Side-chain changes in a nanobody designed against an XkdX family protein

Target, an XkdX family protein: MDVANIIKKLYLTDKENNTPDFDTIKRYYEKNCYTKEDVFFYTEENCITEEQYKEITGEEFLSS

Starting nanobody binder, numbered sequentially along the chain: QVQLVESVGGLVQPGDSLRLSCAASGPTNIPLGMAWFRQVPGKEREFVSHILGRRRINYADSVEGRFTISRDSAKRTVYLQMNTLAPEDTAAYYCAATFGIPKDPPYEDAYDSWGQGTLVTVSS

This is the structural model for those sequences.
């Protein structure tokens, strides 16, 4: 797969059918658009890691 | 882009039940959330229900207790079980999908993909 096709695939995925990335989730949390519960949801759905959850919220990810 | 296909609606009597389904198809991603909206001709489209992930659910006040949303994420399908139907439930029902959390009612702007709609008629 050449680089042009990789870039096109990433661009289309990123624009139309992607979950938000870490930077977007962090930004929305910092702007009070997302709550800790929303960030927790994205962590449960594997959109971000538990380490990224902690970086955003300052709290450990504790799943029951 | 995700494509959404609703089941056939129907004509029913007051007090009847009806189950709608909506299948999401597409090459790569399962939607994080799926929803039902409805529209009576001449009125604004209104939120009915959505399910995010497998368990995060909201209902419009007008349908809570009568309608149940559920999802089979392995098959990319959302269902709407509509019980105790009344004439005011007559509308075109639309399936919608999102890849982020909808924050505030009416939620419509958060949904990126839409079905063509299916008509549910409850006789008066």
């Amino acid at each position: 797969m050449d680089v042009a096709n990789i870039i096109k695939k990433l661009y289309l995925t990123d624009k139309e059918n992607n979950t938000p990335d870490f930077d977007t989730i962090k930004r929305y949390y910092e702007k009070n658009c997302y709550t800790k519960e929303d960030v927790f949801f994205y962590t449960e759905e594997n959109c971000i890691t538990e380490e990224q959850y902690k970086e955003i919220t300052g709290e450990e990810f504790l799943s029951s | 882009q995700v494509q959404l296909v609703e089941s056939v609606g129907g004509l029913v009597q007051p007090g009847d039940s009806l189950r709608l389904s909506c299948a999401a198809s597409g090459p790569t991603n399962i939607p994080l959330g799926m929803a039902w909206f409805r529209q009576v001709p001449g009125k604004e489209r209104e939120f009915v229900s959505h399910i995010l992930g497998r368990r995060r659910i909201n209902y419009a006040d007008s349908v809570e207790g009568r309608f149940t949303i559920s999802r089979d994420s392995a098959k990319r399908t959302v269902y709407l079980q509509m019980n105790t139907l009344a004439p005011e439930d007559t509308a075109a029902y639309y399936c919608a999908a999102t890849f982020g959390i909808p924050k505030d009612p009416p939620y419509e702007d958060a949904y990126d993909s839409w079905g063509q709609g299916t008509l549910v008629t409850v006789s008066s």

All structures and binding outcomes here are computational predictions, not measurements.

In trial 1, introducing R55G/G100N into the binder lowers its predicted affinity for the target. CDR2 loses a positive charge, and a flexible CDR3 glycine becomes a polar amide. Neither the starting sequence nor the variant can be placed reliably on the target, so contacts cannot explain the difference. The starting sequence remains the working design.

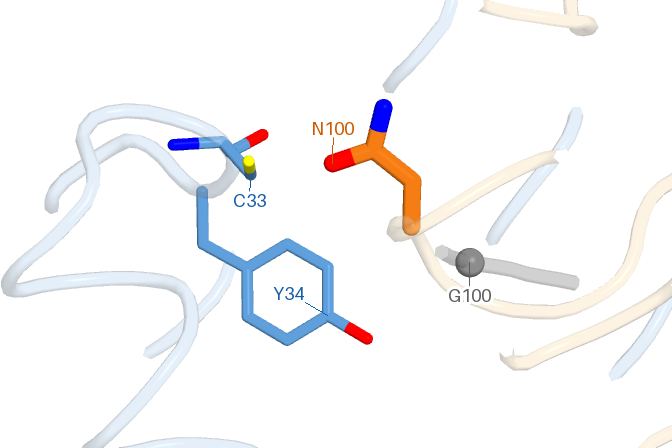
G100N near target C33 and Y34, with the old binder superposed on the new pose, the old side chain in gray, the new in orange and target residues in blue. In every panel, a dashed line is a polar contact in that particular model; the text counts only contacts that most of the models share.

Trial 2 compares R56I/I101F with the working design, and predicted binding is weaker. A CDR2 arginine becomes hydrophobic and a CDR3 isoleucine becomes a larger aromatic residue. The binding geometry is again uncertain, leaving no structural explanation, and neither change is kept.

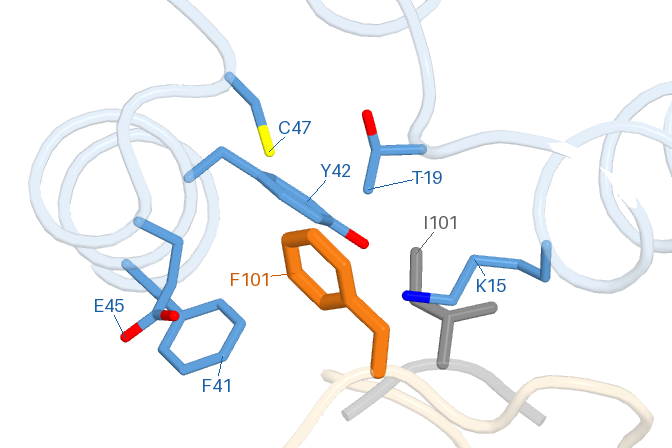
I101F with target K15, T19, F41, Y42, E45 and C47, the old binder superposed on the new pose.

With G53H/F99Y in trial 3, modelled binding comes out weaker than for the working design. The pair places a ring where CDR2 had no side chain and adds a hydroxyl to a CDR3 phenylalanine. There are still no dependable contacts to interpret, and the pair is discarded.

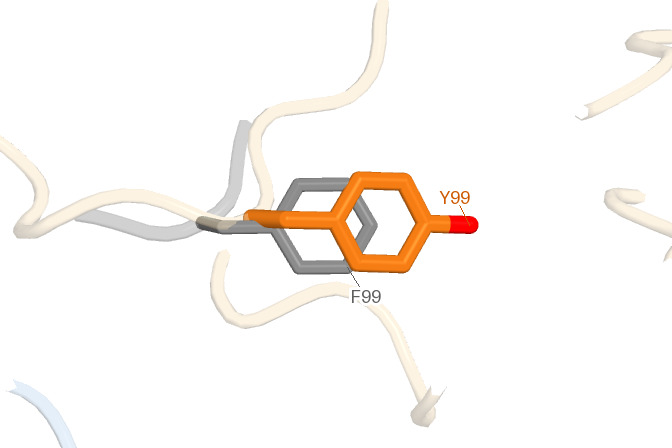
F99Y, the old binder superposed on the new pose, with no target residue close enough to draw.

Once D112A is introduced in trial 4, the predicted interaction strengthens. The binder now adopts a well-defined pose, in which the new CDR3 alanine rests against D14 of a target helix. An aspartate here would bring two carboxylates together, so relief of charge repulsion is a likely explanation. D112A enters the working design.

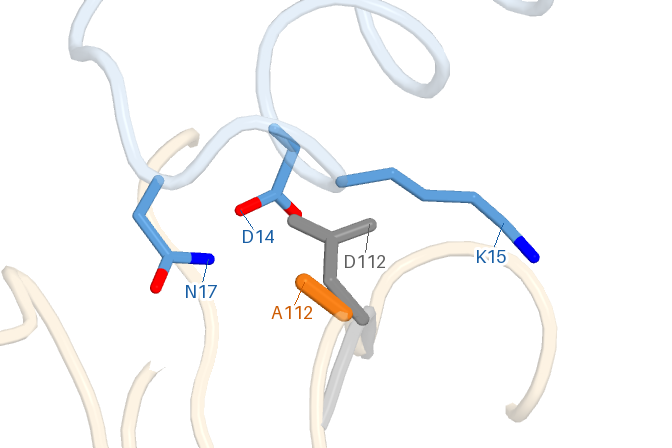
D112A with target D14, K15 and N17, the old binder superposed on the new pose.

T98R, in trial 5, amounts to a downgrade in predicted binding. The CDR3 threonine forms a hydrogen bond to target D14, whereas the arginine variant has no reliable placement. Although a positive charge might seem suited to an aspartate, the long side chain may not fit the space that threonine occupies. T98 is retained.

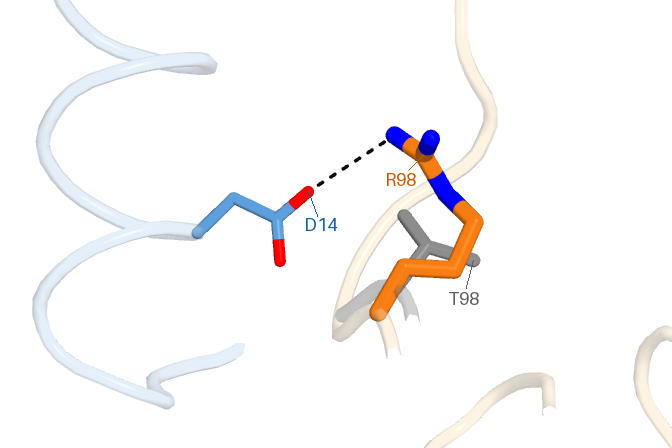
T98R beside target D14.

In trial 6, the R56N/F99Y variant is predicted to perform worse against the target than the working design. Binder R56 forms a salt bridge with target D38, while binder F99 lies against target D14 and N17 and makes a backbone hydrogen bond to D14. The variant's pose is uncertain. Neutral asparagine cannot reproduce the ion pair, but the added hydroxyl at 99 could also contribute. Both changes are dropped.

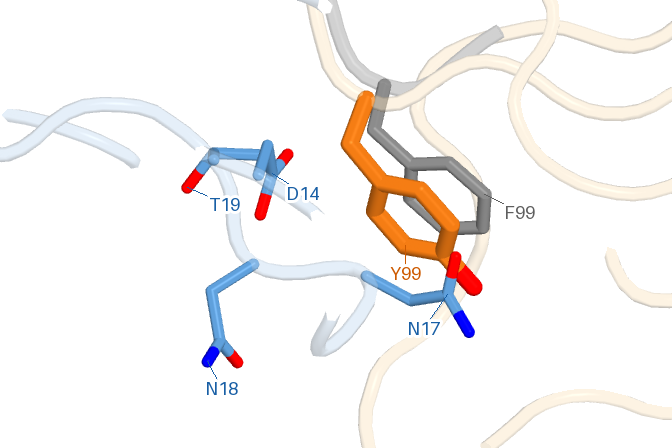
F99Y with target D14, N17, N18 and T19.

Introducing L52G/D109E in trial 7 sharply lowers the predicted affinity. In the working design, L52 of CDR2 contacts target F41 and D109 of CDR3 contacts target Y11, but the variant has no settled orientation. Glycine removes a hydrophobic partner for the phenyl ring, and glutamate lengthens the acidic side chain. Either could be responsible, and neither is adopted.

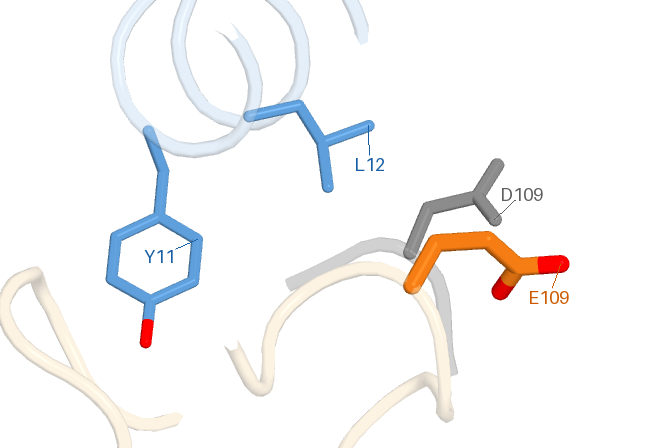
D109E with target Y11 and L12.

Trial 8 sets T28L/R56N against the working design, and computed binding is much weaker. T28 in CDR1 only grazes target N17, while binder R56 pairs with target D38. The variant cannot be positioned with confidence. Loss of the salt bridge is again plausible, although a bulkier leucine beside a polar target loop may add to the cost. The working design stands.

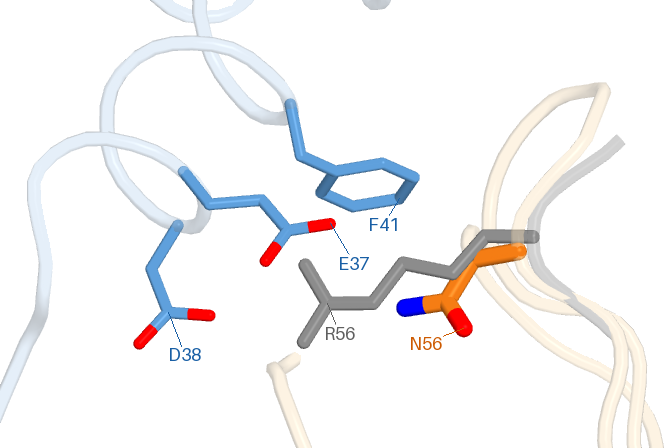
R56N with target E37, D38 and F41, the variant superposed on the earlier design's pose.

With I101T/Y111F in trial 9, predicted binding comes out weaker. Binder I101 nestles against target D38, F41 and Y42, with a backbone hydrogen bond to Y42, whereas binder Y111 makes only marginal contact with target D14. The variant's contacts are unresolved. A smaller, polar threonine probably suits the aromatic patch less well, though the two CDR3 changes cannot be separated. Neither is kept.

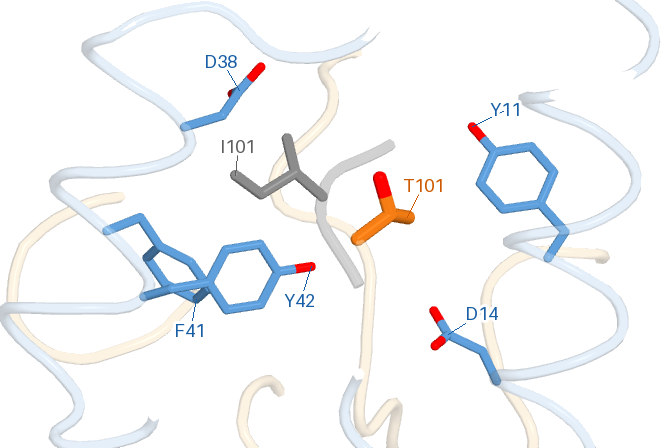
I101T with target Y11, D14, D38, F41 and Y42.

Once N29D/G100V is introduced in trial 10, the modelled interaction strengthens. Binder G100 had only brushed target D14 and Y42, but valine fits against L10, Y11 and D14, presumably filling space that glycine left empty. In CDR1, N29 had slight contact with target N17 and N18, and D29 has no consistent partner. Elsewhere, binder F99 gains contact with target T19, and binder A112 gains a backbone hydrogen bond to target D14. The contacts point toward valine, but this trial does not isolate it. Both changes join the working design.

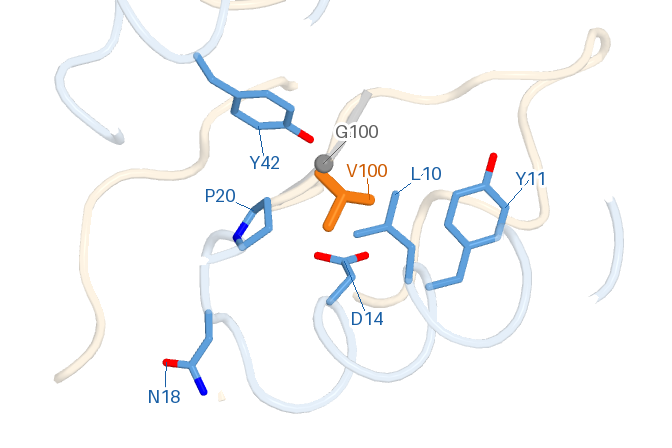
G100V with target L10, Y11, D14, N18, P20 and Y42.

R56G/F99E, in trial 11, represents a large downgrade in predicted binding. It removes the arginine that pairs with target D38 and the ring that lies along target N17, N18 and T19, and no dependable pose remains. It also places an acid at a position whose backbone bonds to the acidic target D14. Both changes are plausibly unfavorable, and both are discarded.

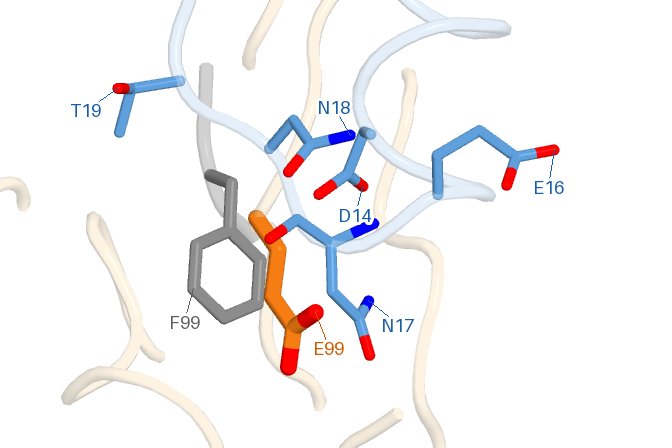
F99E with target D14, E16, N17, N18 and T19, the variant superposed on the earlier design's pose.

In trial 12, the T28S/A110Q variant is predicted to perform far better than the working design. Binder S28 contacts target N17 as threonine did. Binder A110 had rested on target Y11, while Q110 only skims Y11 and D14. These local contacts do not explain the gain, but the rest of CDR3 engages differently. V100 reaches target P20, and I101 gains both close contact and a backbone hydrogen bond with target Y34. Meanwhile, T98 loses its hydrogen bond to target D14, and F99 loses target N18 and T19. A more favorable seating of the loop is a reasonable inference, although neither change can be credited alone. Both are carried forward.

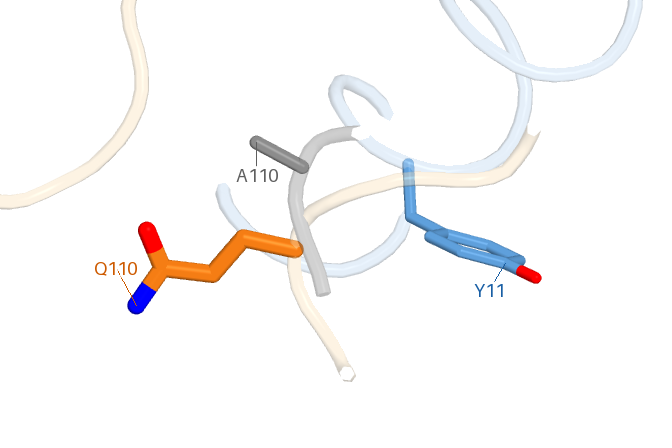
A110Q beside target Y11.

Introducing R56D/Y111K in trial 13 greatly lowers the predicted affinity, and the pose becomes uncertain. Aspartate at binder position 56 would face target D38 with a like charge in place of a salt bridge. Binder Y111 has only light contact with target Y11 and D14, but lysine there might still disturb the shape of CDR3. The pair is rejected.

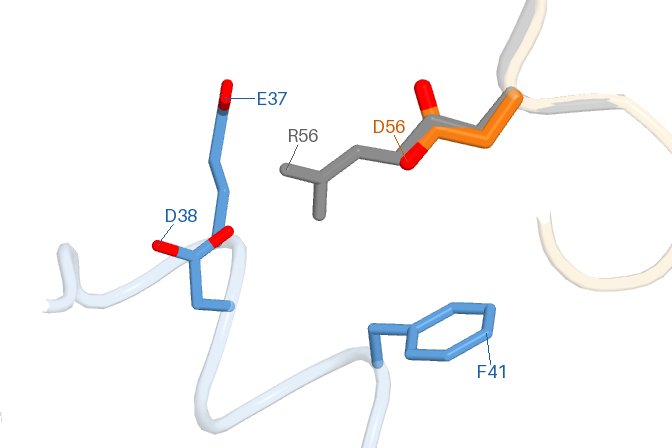
R56D with target E37, D38 and F41, the variant superposed on the earlier design's pose.

Trial 14 compares the reversion A112D with the working design, and predicted binding is much weaker. Binder A112 sits against target Y11, D14 and K15 and makes a backbone hydrogen bond to D14. Restoring aspartate alone leaves the binder without a defined placement. As in trial 4, this suggests that the site suits a small neutral residue better than an acid, despite the nearby target lysine. A112 stays.

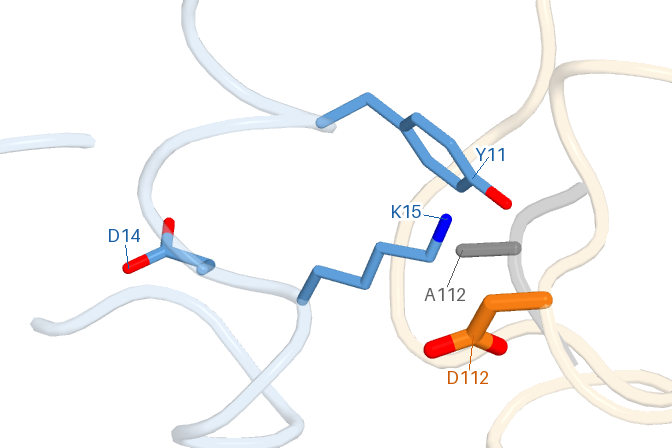
A112D with target Y11, D14 and K15.

With I101V/Y111D in trial 15, computed binding comes out far weaker. Binder I101 now contacts target Y34, D38, F41 and Y42, with backbone hydrogen bonds to both tyrosines. Valine would fill this site less completely, while aspartate at 111 would put a negative charge near target D14. The variant's geometry is unreliable and the two effects are not distinguished. Neither change is retained.

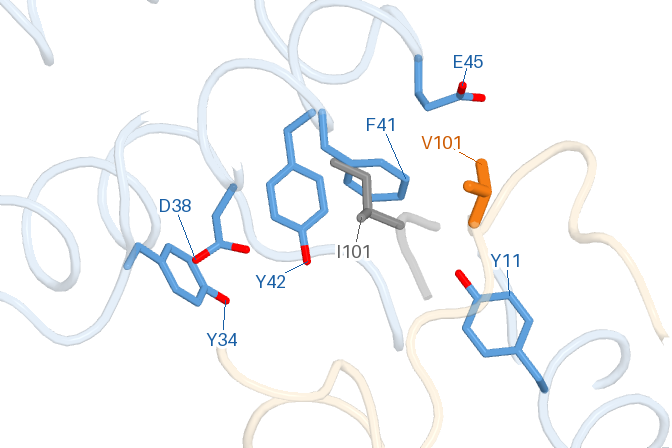
I101V with target Y11, Y34, D38, F41, Y42 and E45.

Once V100G is introduced in trial 16, the predicted interaction weakens greatly. Binder V100 fits among target L10, T13, D14 and P20, whereas the glycine variant has no well-defined pose. This single reversion shows that the working design depends on valine, probably because it buries nonpolar surface and limits the flexibility of CDR3. V100 is kept.

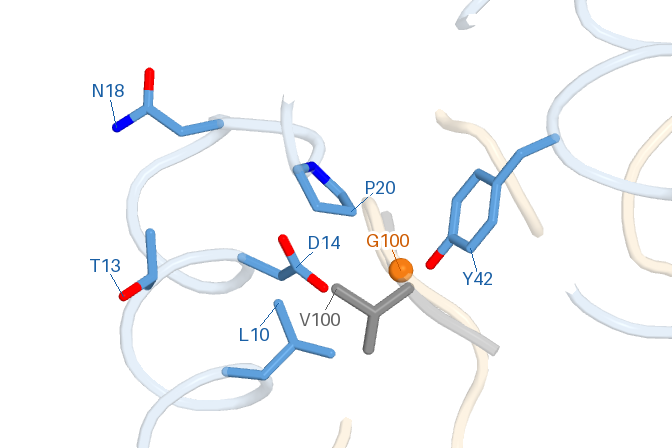
V100G with target L10, T13, D14, N18, P20 and Y42.

V100G/A112D, in trial 17, is a major downgrade in modelled binding. It takes away the valine lodged between target L10 and P20 and returns an acid to the vicinity of target D14. The binder cannot be placed reliably, consistent with each reversion alone. The changes retained in CDR1 and at binder position 110 do not compensate, and the working design is unchanged.

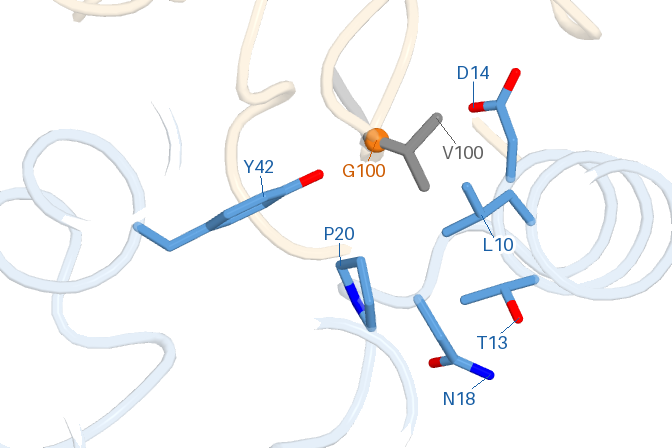
V100G with target L10, T13, D14, N18, P20 and Y42, the variant superposed on the earlier design's pose.

In trial 18, the F99D variant is predicted to perform far worse than the working design. Binder F99 leans on target N17 and makes a backbone hydrogen bond to target D14, while the variant's pose is unresolved. Aspartate could in principle keep that backbone bond, so loss of the ring or repulsion from D14 is the likelier cause. Tyrosine and glutamate here also fared worse, though only in paired changes. F99 is retained.

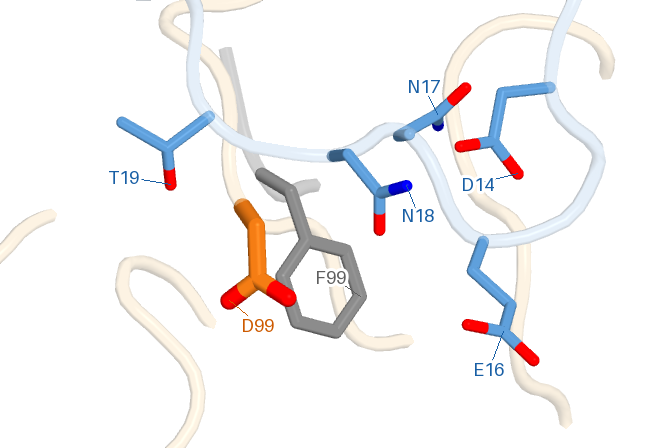
F99D with target D14, E16, N17, N18 and T19.

The best design overall is that of trial 12, carrying T28S/N29D/G100V/A110Q/D112A. It has a confidently modelled interface and far stronger predicted binding than the starting sequence.

Final binder: QVQLVESVGGLVQPGDSLRLSCAASGPSDIPLGMAWFRQVPGKEREFVSHILGRRRINYADSVEGRFTISRDSAKRTVYLQMNTLAPEDTAAYYCAATFVIPKDPPYEDQYASWGQGTLVTVSS

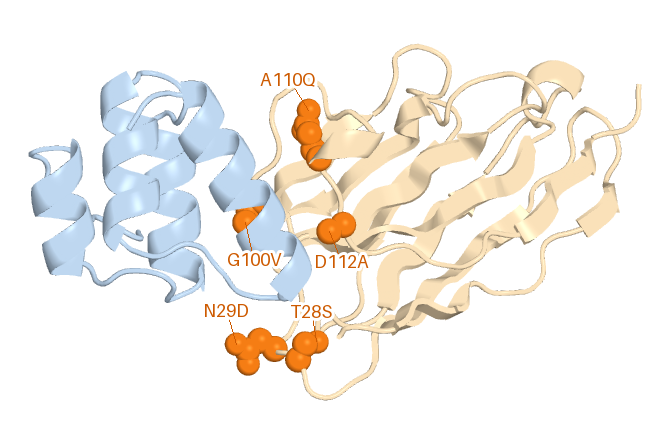
The final complex, with the target in pale blue, the binder in pale orange and side chains that differ from the start as orange spheres.

For this target, the predictions favor a CDR3 that presents uncharged, largely hydrophobic side chains around target D14 and bonds to the target through its backbone. Single changes give the clearest support for phenylalanine at binder position 99, a compact nonpolar valine at 100 and a small neutral alanine at 112. Isoleucine at 101, against target Y34, F41 and Y42, is also favored, though only on evidence from paired changes.

Around this core, binder L32 and L52 provide hydrophobic contact with target F41, and binder Q1, V2, S28 and S113 gather around target N17. Basic binder residues complement the target's acidic helix, with R56 pairing with D38, R55 with E44 and K75 with E45. Every variant lacking R56 has weaker predicted binding, although each carries a second change. The predictions argue against acids at binder positions 99 and 112, glycine at 100 and arginine at 98, and more tentatively against shrinking the side chains at 52 and 101 or removing the positive charge at 56.